The target was CsgG from Dinghuibacter, a component of the curli assembly and transport machinery; the sequence used may represent one domain of the protein. Its binding site was a largely helical surface, with smaller contributions from loops and a strand, and the binder was a nanobody.

Target sequence: MNKPILFICLLSLSVTALRAQTGAPPAQTLKGFFANEAAKTVWLGLDFSQTRWINDPASTPQAMANNVFPALNNLIVKEVKRYNVGEAFHHVNMDHDFTGVEENYGKLAVDSLHSTNSDDATRLKEADIRRIVSGLNMGNRTGYGVLLVVEGLDKTGKRVTTWATIVDMGTRTVLFTRRVEGKVGEAFGERNYWAAGIRNILDGIKDRFYKEWKKKYS

Starting nanobody: QVQLQESGGGLVQAGGSLRLSCAASGRVFIFPSTGWFRQAPGKEREFVAAVRIFDLSTYYADSVKGRFTISRDNAKNTVFLQMNSLKPEDTAVYYCAGFRKAYTTYRPEDADYWGKGTQVTVSS

Here is the predicted structure of the unmutated complex.
Amino acid sequence: MNKPILFICLLSLSVTALRAQTGAPPAQTLKGFFANEAAKTVWLGLDFSQTRWINDPASTPQAMANNVFPALNNLIVKEVKRYNVGEAFHHVNMDHDFTGVEENYGKLAVDSLHSTNSDDATRLKEADIRRIVSGLNMGNRTGYGVLLVVEGLDKTGKRVTTWATIVDMGTRTVLFTRRVEGKVGEAFGERNYWAAGIRNILDGIKDRFYKEWKKKYS
Amino acid sequence: QVQLQESGGGLVQAGGSLRLSCAASGRVFIFPSTGWFRQAPGKEREFVAAVRIFDLSTYYADSVKGRFTISRDNAKNTVFLQMNSLKPEDTAVYYCAGFRKAYTTYRPEDADYWGKGTQVTVSS
Repeated sequence: MNKPILFICLLSLSVTALRAQTGAPPAQTLKGFFANEAAKTVWLGLDFSQTRWINDPASTPQAMANNVFPALNNLIVKEVKRYNVGEAFHHVNMDHDFTGVEENYGKLAVDSLHSTNSDDATRLKEADIRRIVSGLNMGNRTGYGVLLVVEGLDKTGKRVTTWATIVDMGTRTVLFTRRVEGKVGEAFGERNYWAAGIRNILDGIKDRFYKEWKKKYS
Repeated sequence: QVQLQESGGGLVQAGGSLRLSCAASGRVFIFPSTGWFRQAPGKEREFVAAVRIFDLSTYYADSVKGRFTISRDNAKNTVFLQMNSLKPEDTAVYYCAGFRKAYTTYRPEDADYWGKGTQVTVSS
């Protein structure tokens, strides 16, 4: 390689990089999300990378991390009518892509997953959500993404806490994030117990919170 | 740390079936994908099949499509490879592999963890 046509060299590379920068799709806005409910949207999944599992003696951290959490993401796409994220966010033109939350899942600190501190159900802040989203592998996707960052699985409080989050996938930025919780109740098995909380979160978004957010932030 | 353990290998006649299992144990690392590779004597290790953890999407080498099925049992943290219509050219050591990244094209160098392998021998 001779030098710099480096500016050329990979310069052709430089030209390619420049074109890539100037060809980027337009940034998305939260107002745009509410204004166009027909827009294609991607369900990015349940992010468990910062989850605390609180005061639950019925399982082990290993079983939760290896079995239950994956099964919860699988359940949402397998039983889409029962766990309808598109209906919840009033954006029914919705596919899924779990690449980012799967890779973040590899960062889960399983040794710290189980907590005996009930305050951990509300430990995350918006800055934590922005950090999670900025590190999320969304590939070359553009447009709107939706995820739930799972904050707490609280056996004593009988609830799941999550951050319902709308993102611009092209810029990896948070357009909107808000804590939403769902009650859990008696169910058979760990997956079903926590899935009840997830379902109640989606129902709450569908039936109430989405309209409140749209009214406030349009 | 993470240990991957294969089982289910052995000797089978052509046209027969085997089911391989891969279990992960020890300190937990979550694998966005778990897959199978194989290596015949004198050949490079080649991709066979993989499954993603959250939506259970599957990927197959062309040479095994329609004959092999990969699946995951979330309750047991175990990945299976059902091998049907086996041929002598399927004879190899089969390796389970864990991937900390999500891929759609799987190469041996992308694997983060390997099992020790299990021998599959298909007699004619």

All structures and effects on binding described here were computed, and none was measured in a laboratory. Residues are numbered sequentially along each chain, rather than by an antibody scheme. Every mutation was made in the nanobody, and each variant was built from and compared with the best design so far, termed the reference.

## Variant 1: R52->H

In the starting design, CDR2 residue R52 hydrogen-bonded to target T99 and formed a salt bridge with target E102. With histidine there, the design ranked far worse. No reliable binding mode emerged, probably because a short, mostly neutral side chain could not replace arginine's reach and charge.

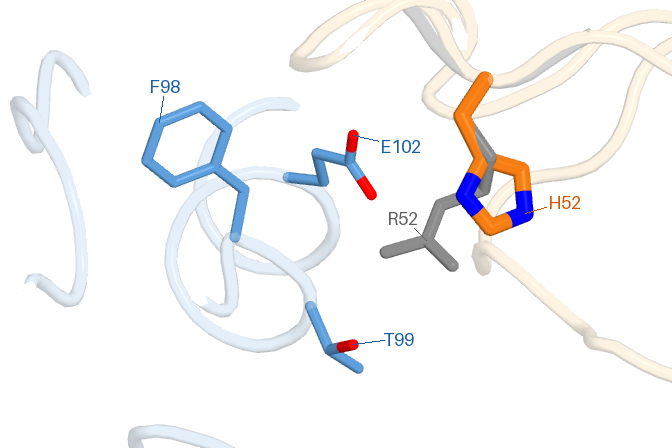
R52->H laid onto the earlier pose, with the old side chain gray, the new one orange and target F98, T99 and E102 blue. Only one of the repeated predictions is pictured each time, with dashes for its possible hydrogen bonds; the text follows the consensus of the predictions, so the two can differ.

## Variant 2: A102->K

A102 in CDR3, which rested against target T99, became lysine. This was predicted to diminish binding greatly. The complex could not be modelled convincingly, perhaps because the position had little room for a long side chain.

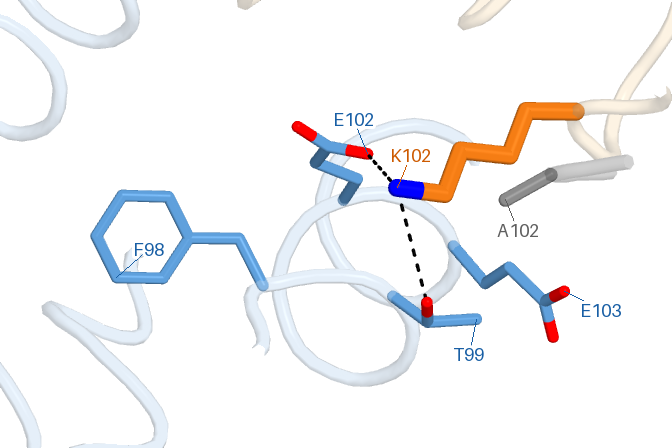
A102->K beside target F98, T99, E102 and E103.

## Variant 3: R52->N

Asparagine replaced the arginine that engaged target T99 and E102. The variant badly underperformed in silico and had no dependable pose. An amide can form hydrogen bonds but no salt bridge, which again suggested a need for charge or length.

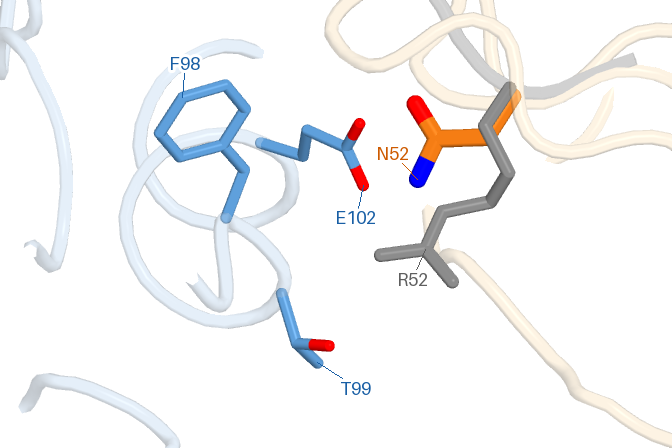
R52->N laid onto the earlier pose, near target F98, T99 and E102.

## Variant 4: V28->T and I30->G

In CDR1, V28 contacted target Q62, N66 and V110, while I30 lay against target A65, Y105 and L108. Changing them to threonine and glycine was predicted to be very harmful, and the nanobody's placement became uncertain. Loss of hydrophobic packing was a plausible cause, although neither mutation was tested alone.

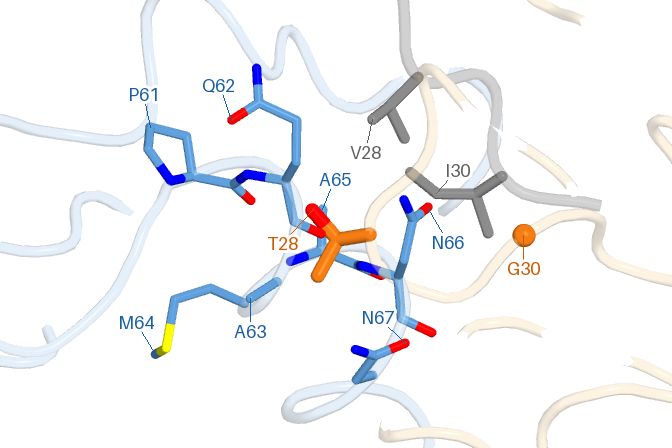
V28->T and I30->G laid onto the earlier pose, along target P61 to N67.

## Variant 5: I30->L and L56->I

I30, on target A65, Y105 and L108, became leucine, and CDR2 residue L56, on target N74, became isoleucine. The variant was predicted to bind more tightly and became the reference, carrying both mutations forward. L30 kept the old contacts and added target V110, while I56 extended to target V77 and K78, although binder D55 stopped packing against target H96. Since these side chains are isomers, the joint gain probably reflected a better fit in shape.

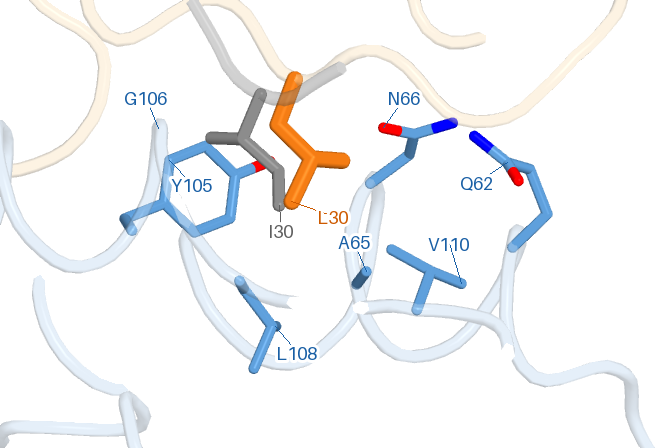
I30->L among target A65, Y105, L108 and V110.

## Variant 6: D55->F

CDR2 residue D55 lay against target F98 and made a backbone hydrogen bond to target E102, despite their like charges. The phenylalanine variant ranked far worse. F55 only grazed target N74, and binder I53 and I56 lost contacts with that residue. The bulky ring may have displaced the loop, outweighing any relief of repulsion.

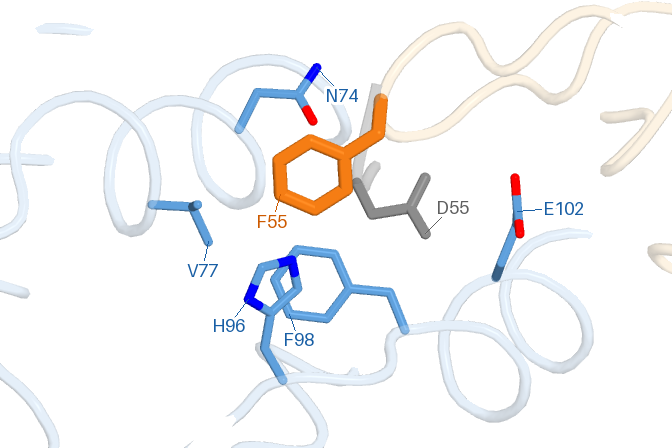
D55->F with target N74, V77, H96, F98 and E102.

## Variant 7: I56->F and R100->K

Phenylalanine replaced I56, which touched target N74, V77 and K78, and lysine replaced CDR3 residue R100, which brushed target G106. The pair was predicted to diminish binding. F56 retained only target N74, and K100 scarcely reached target E103. The flat ring may have fitted the helix less well, though its effect was not isolated.

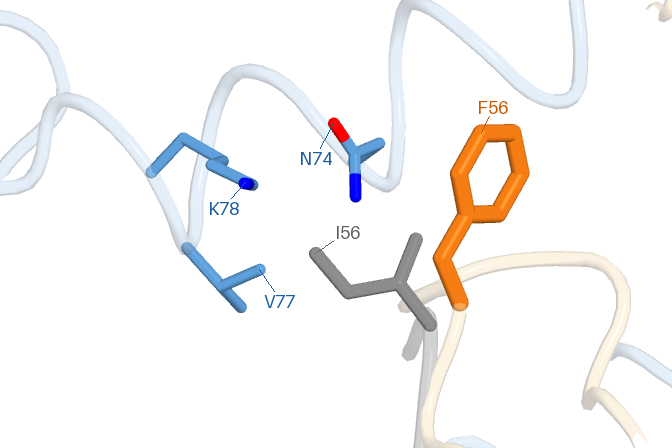
I56->F beside target N74, V77 and K78.

## Variant 8: P32->L and D55->N

P32 in CDR1, against target E102 and G106, became leucine, while D55, against target F98, became asparagine. The design was predicted to bind far more weakly. L32 met target E102 and E103, N55 hardly touched target N74, and binder L30 lost its packing with target A65, Y105 and L108. Either mutation could have shifted the loops.

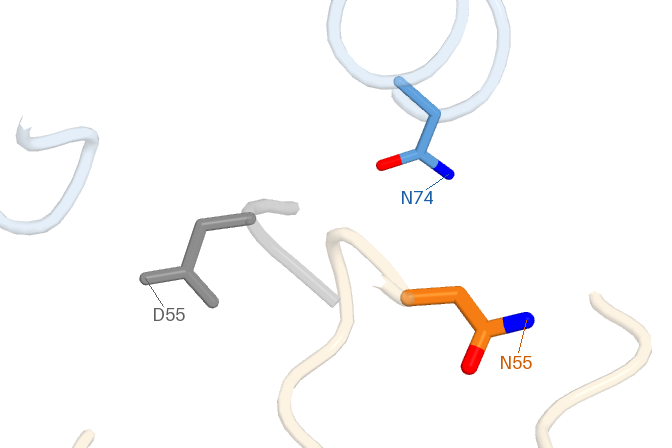
D55->N near target N74, with the old binder laid onto the new pose.

## Variant 9: F54->Y

F54 in CDR2 nestled among target P70, N73, F98, V101, E102 and Y105. Tyrosine added only a hydroxyl, and was predicted to be severely harmful. No credible complex resulted, suggesting that this largely nonpolar pocket could not accommodate the polar tip.

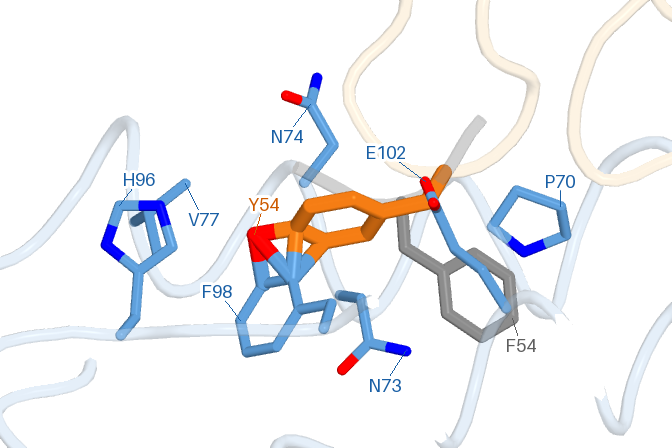
F54->Y among target P70, N73, H96, F98 and E102.

## Variant 10: L30->K

Lysine replaced L30 on the patch formed by target A65, Y105, L108 and V110. The variant ranked far below the reference and lacked a well-defined pose. Burying a charge against these hydrophobic residues was probably costly.

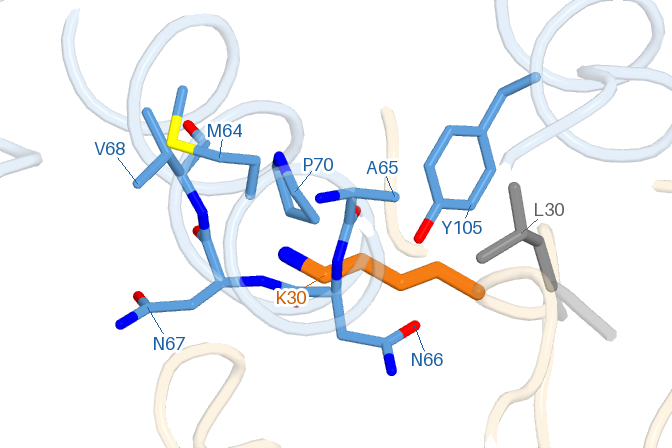
L30->K laid onto the earlier pose, near target A65, N66, P70 and Y105.

## Variant 11: R52->T and D55->T

Threonines replaced both R52, the salt-bridge partner of target E102, and D55, which touched target F98. Predicted binding diminished sharply. T52 still hydrogen-bonded to target E102, while T55 merely skimmed target N74. A neutral hydrogen bond may have been a poor substitute for the ion pair, but the loss of D55 could also have contributed.

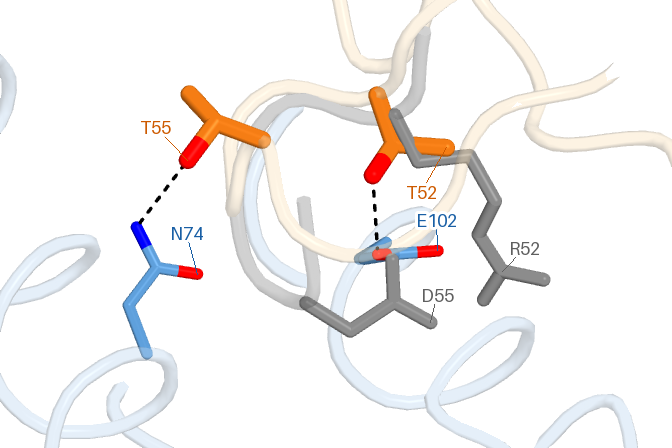
R52->T and D55->T near target N74 and E102, with the old binder laid onto the new pose.

## Variant 12: P32->L and K101->H

P32, on target E102 and G106, became leucine, and CDR3 residue K101, in marginal contact with target E103, became histidine. The combination underperformed heavily in silico, leaving no trustworthy contacts to inspect. Proline's rigidity may have supported CDR1, although P32->L was never tested alone.

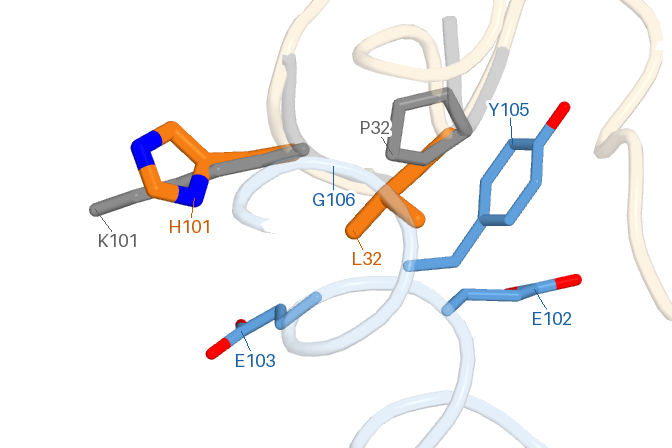
P32->L and K101->H laid onto the earlier pose, beside target E102, E103, Y105 and G106.

## Variant 13: F54->L

F54, which filled its pocket and made backbone hydrogen bonds to target N74 and E102, became leucine. The nanobody was predicted to bind much more weakly. L54 touched the same pocket residues, but those hydrogen bonds disappeared and CDR1 lost some packing. Together with the tyrosine result, this implied a pocket closely matched to phenylalanine.

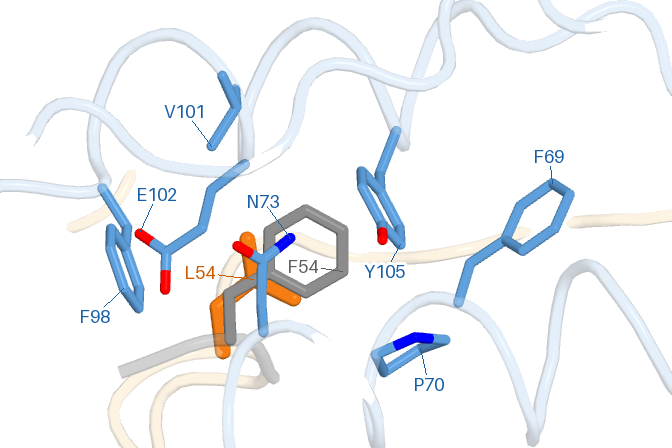
F54->L among target P70, N73, F98, V101, E102 and Y105.

## Variant 14: A102->S

Binder A102, which in this reference lay against target E102, became serine. The variant outperformed the reference in silico and replaced it. S102 hydrogen-bonded to target E102, so the likely benefit was a polar contact gained without the bulk of lysine.

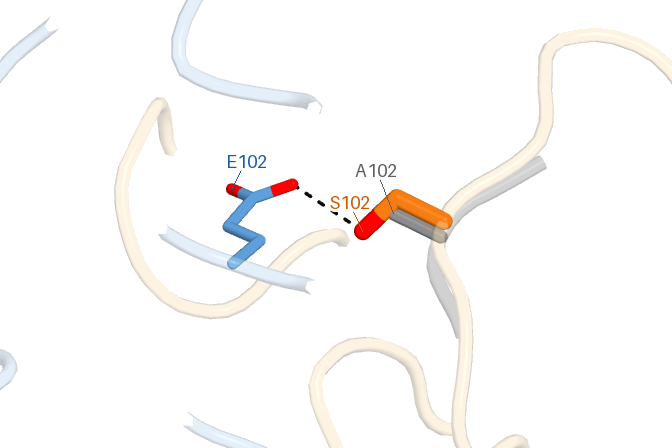
A102->S beside target E102.

## Variant 15: D55->F and I56->L

D55, next to target F98 and E102, became phenylalanine, and I56, on target N74, V77 and K78, reverted to leucine. The design ranked far worse. This time F55 packed against target V77, H96 and F98, but L56 made no consistent contact and binder I53 lost its backbone hydrogen bond to target N74. The ring's packing apparently came at its neighbours' expense, though the reversion may also have mattered.

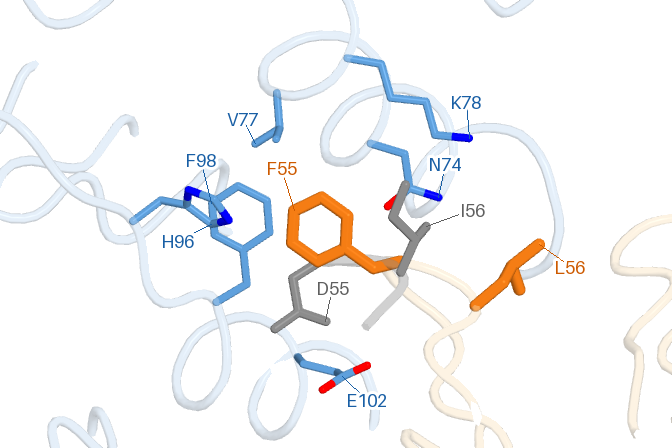
D55->F and I56->L with target N74, V77, K78, H96 and F98.

## Variant 16: R52->N

Asparagine again replaced R52, which still engaged target T99 and E102, now with L30, I56 and S102 in the binder. The mutation was predicted to be highly harmful, and no convincing arrangement emerged. The accumulated gains seemingly could not compensate for the missing salt bridge.

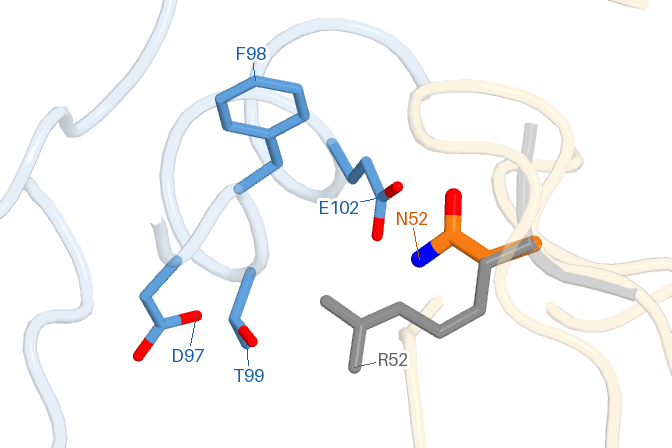
R52->N laid onto the earlier pose, near target D97, F98, T99 and E102.

## Variant 17: V28->T and I56->L

V28, now only brushing target Q62 and D111, became threonine, and I56, on target N74, V77 and K78, became leucine. The variant ranked worse. T28 had no persistent contact and L56 kept only target N74, consistent with isoleucine fitting better, although the mutations were not separated.

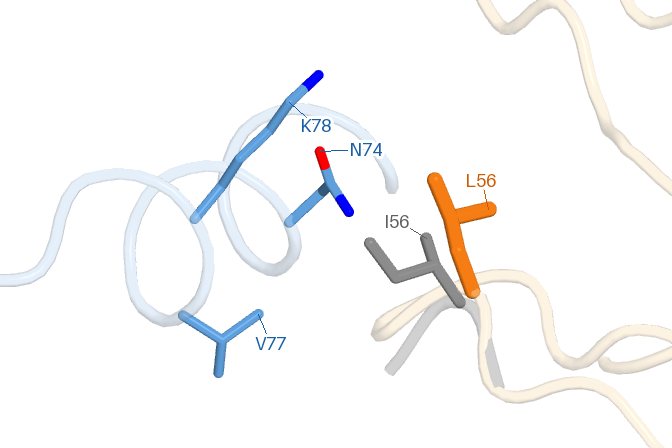
I56->L beside target N74, V77 and K78.

## The final design and the target's preferences

The best design was variant 14, which carried I30->L, L56->I and A102->S and ranked far better than the start, with a confidently predicted interface.

Final nanobody: QVQLQESGGGLVQAGGSLRLSCAASGRVFLFPSTGWFRQAPGKEREFVAAVRIFDISTYYADSVKGRFTISRDNAKNTVFLQMNSLKPEDTAVYYCAGFRKSYTTYRPEDADYWGKGTQVTVSS

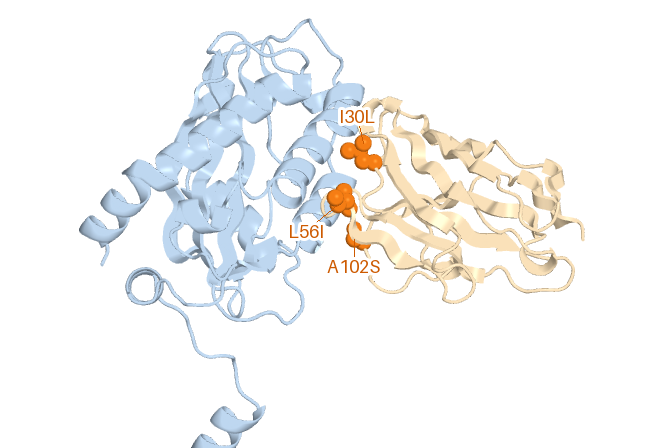
The final complex, with the target pale blue, the binder pale orange and side chains that differ from the start as orange spheres.

The predictions favored an interface centred on binder CDR2, with phenylalanine at 54 in the pocket around target P70, F98 and Y105, and arginine at 52 engaging target T99 and E102. Around this core they favored aliphatic side chains, supported as a pair: leucine at 30 on target A65, Y105, L108 and V110, and isoleucine at 56 along target N74, V77 and K78. A small hydrogen-bond donor suited binder position 102. The salt bridge from binder R27 to target D111 was present in both the starting and final designs, but its importance was untested.

The predictions disfavored shorter neutral residues at binder position 52, tyrosine or leucine at 54, lysine at 30 or 102, and phenylalanine at 55. Every variant lacking P32 or D55 also ranked far worse, although most carried a second mutation. The computed results therefore favored keeping both, even with binder D55 close to the like charge of target E102.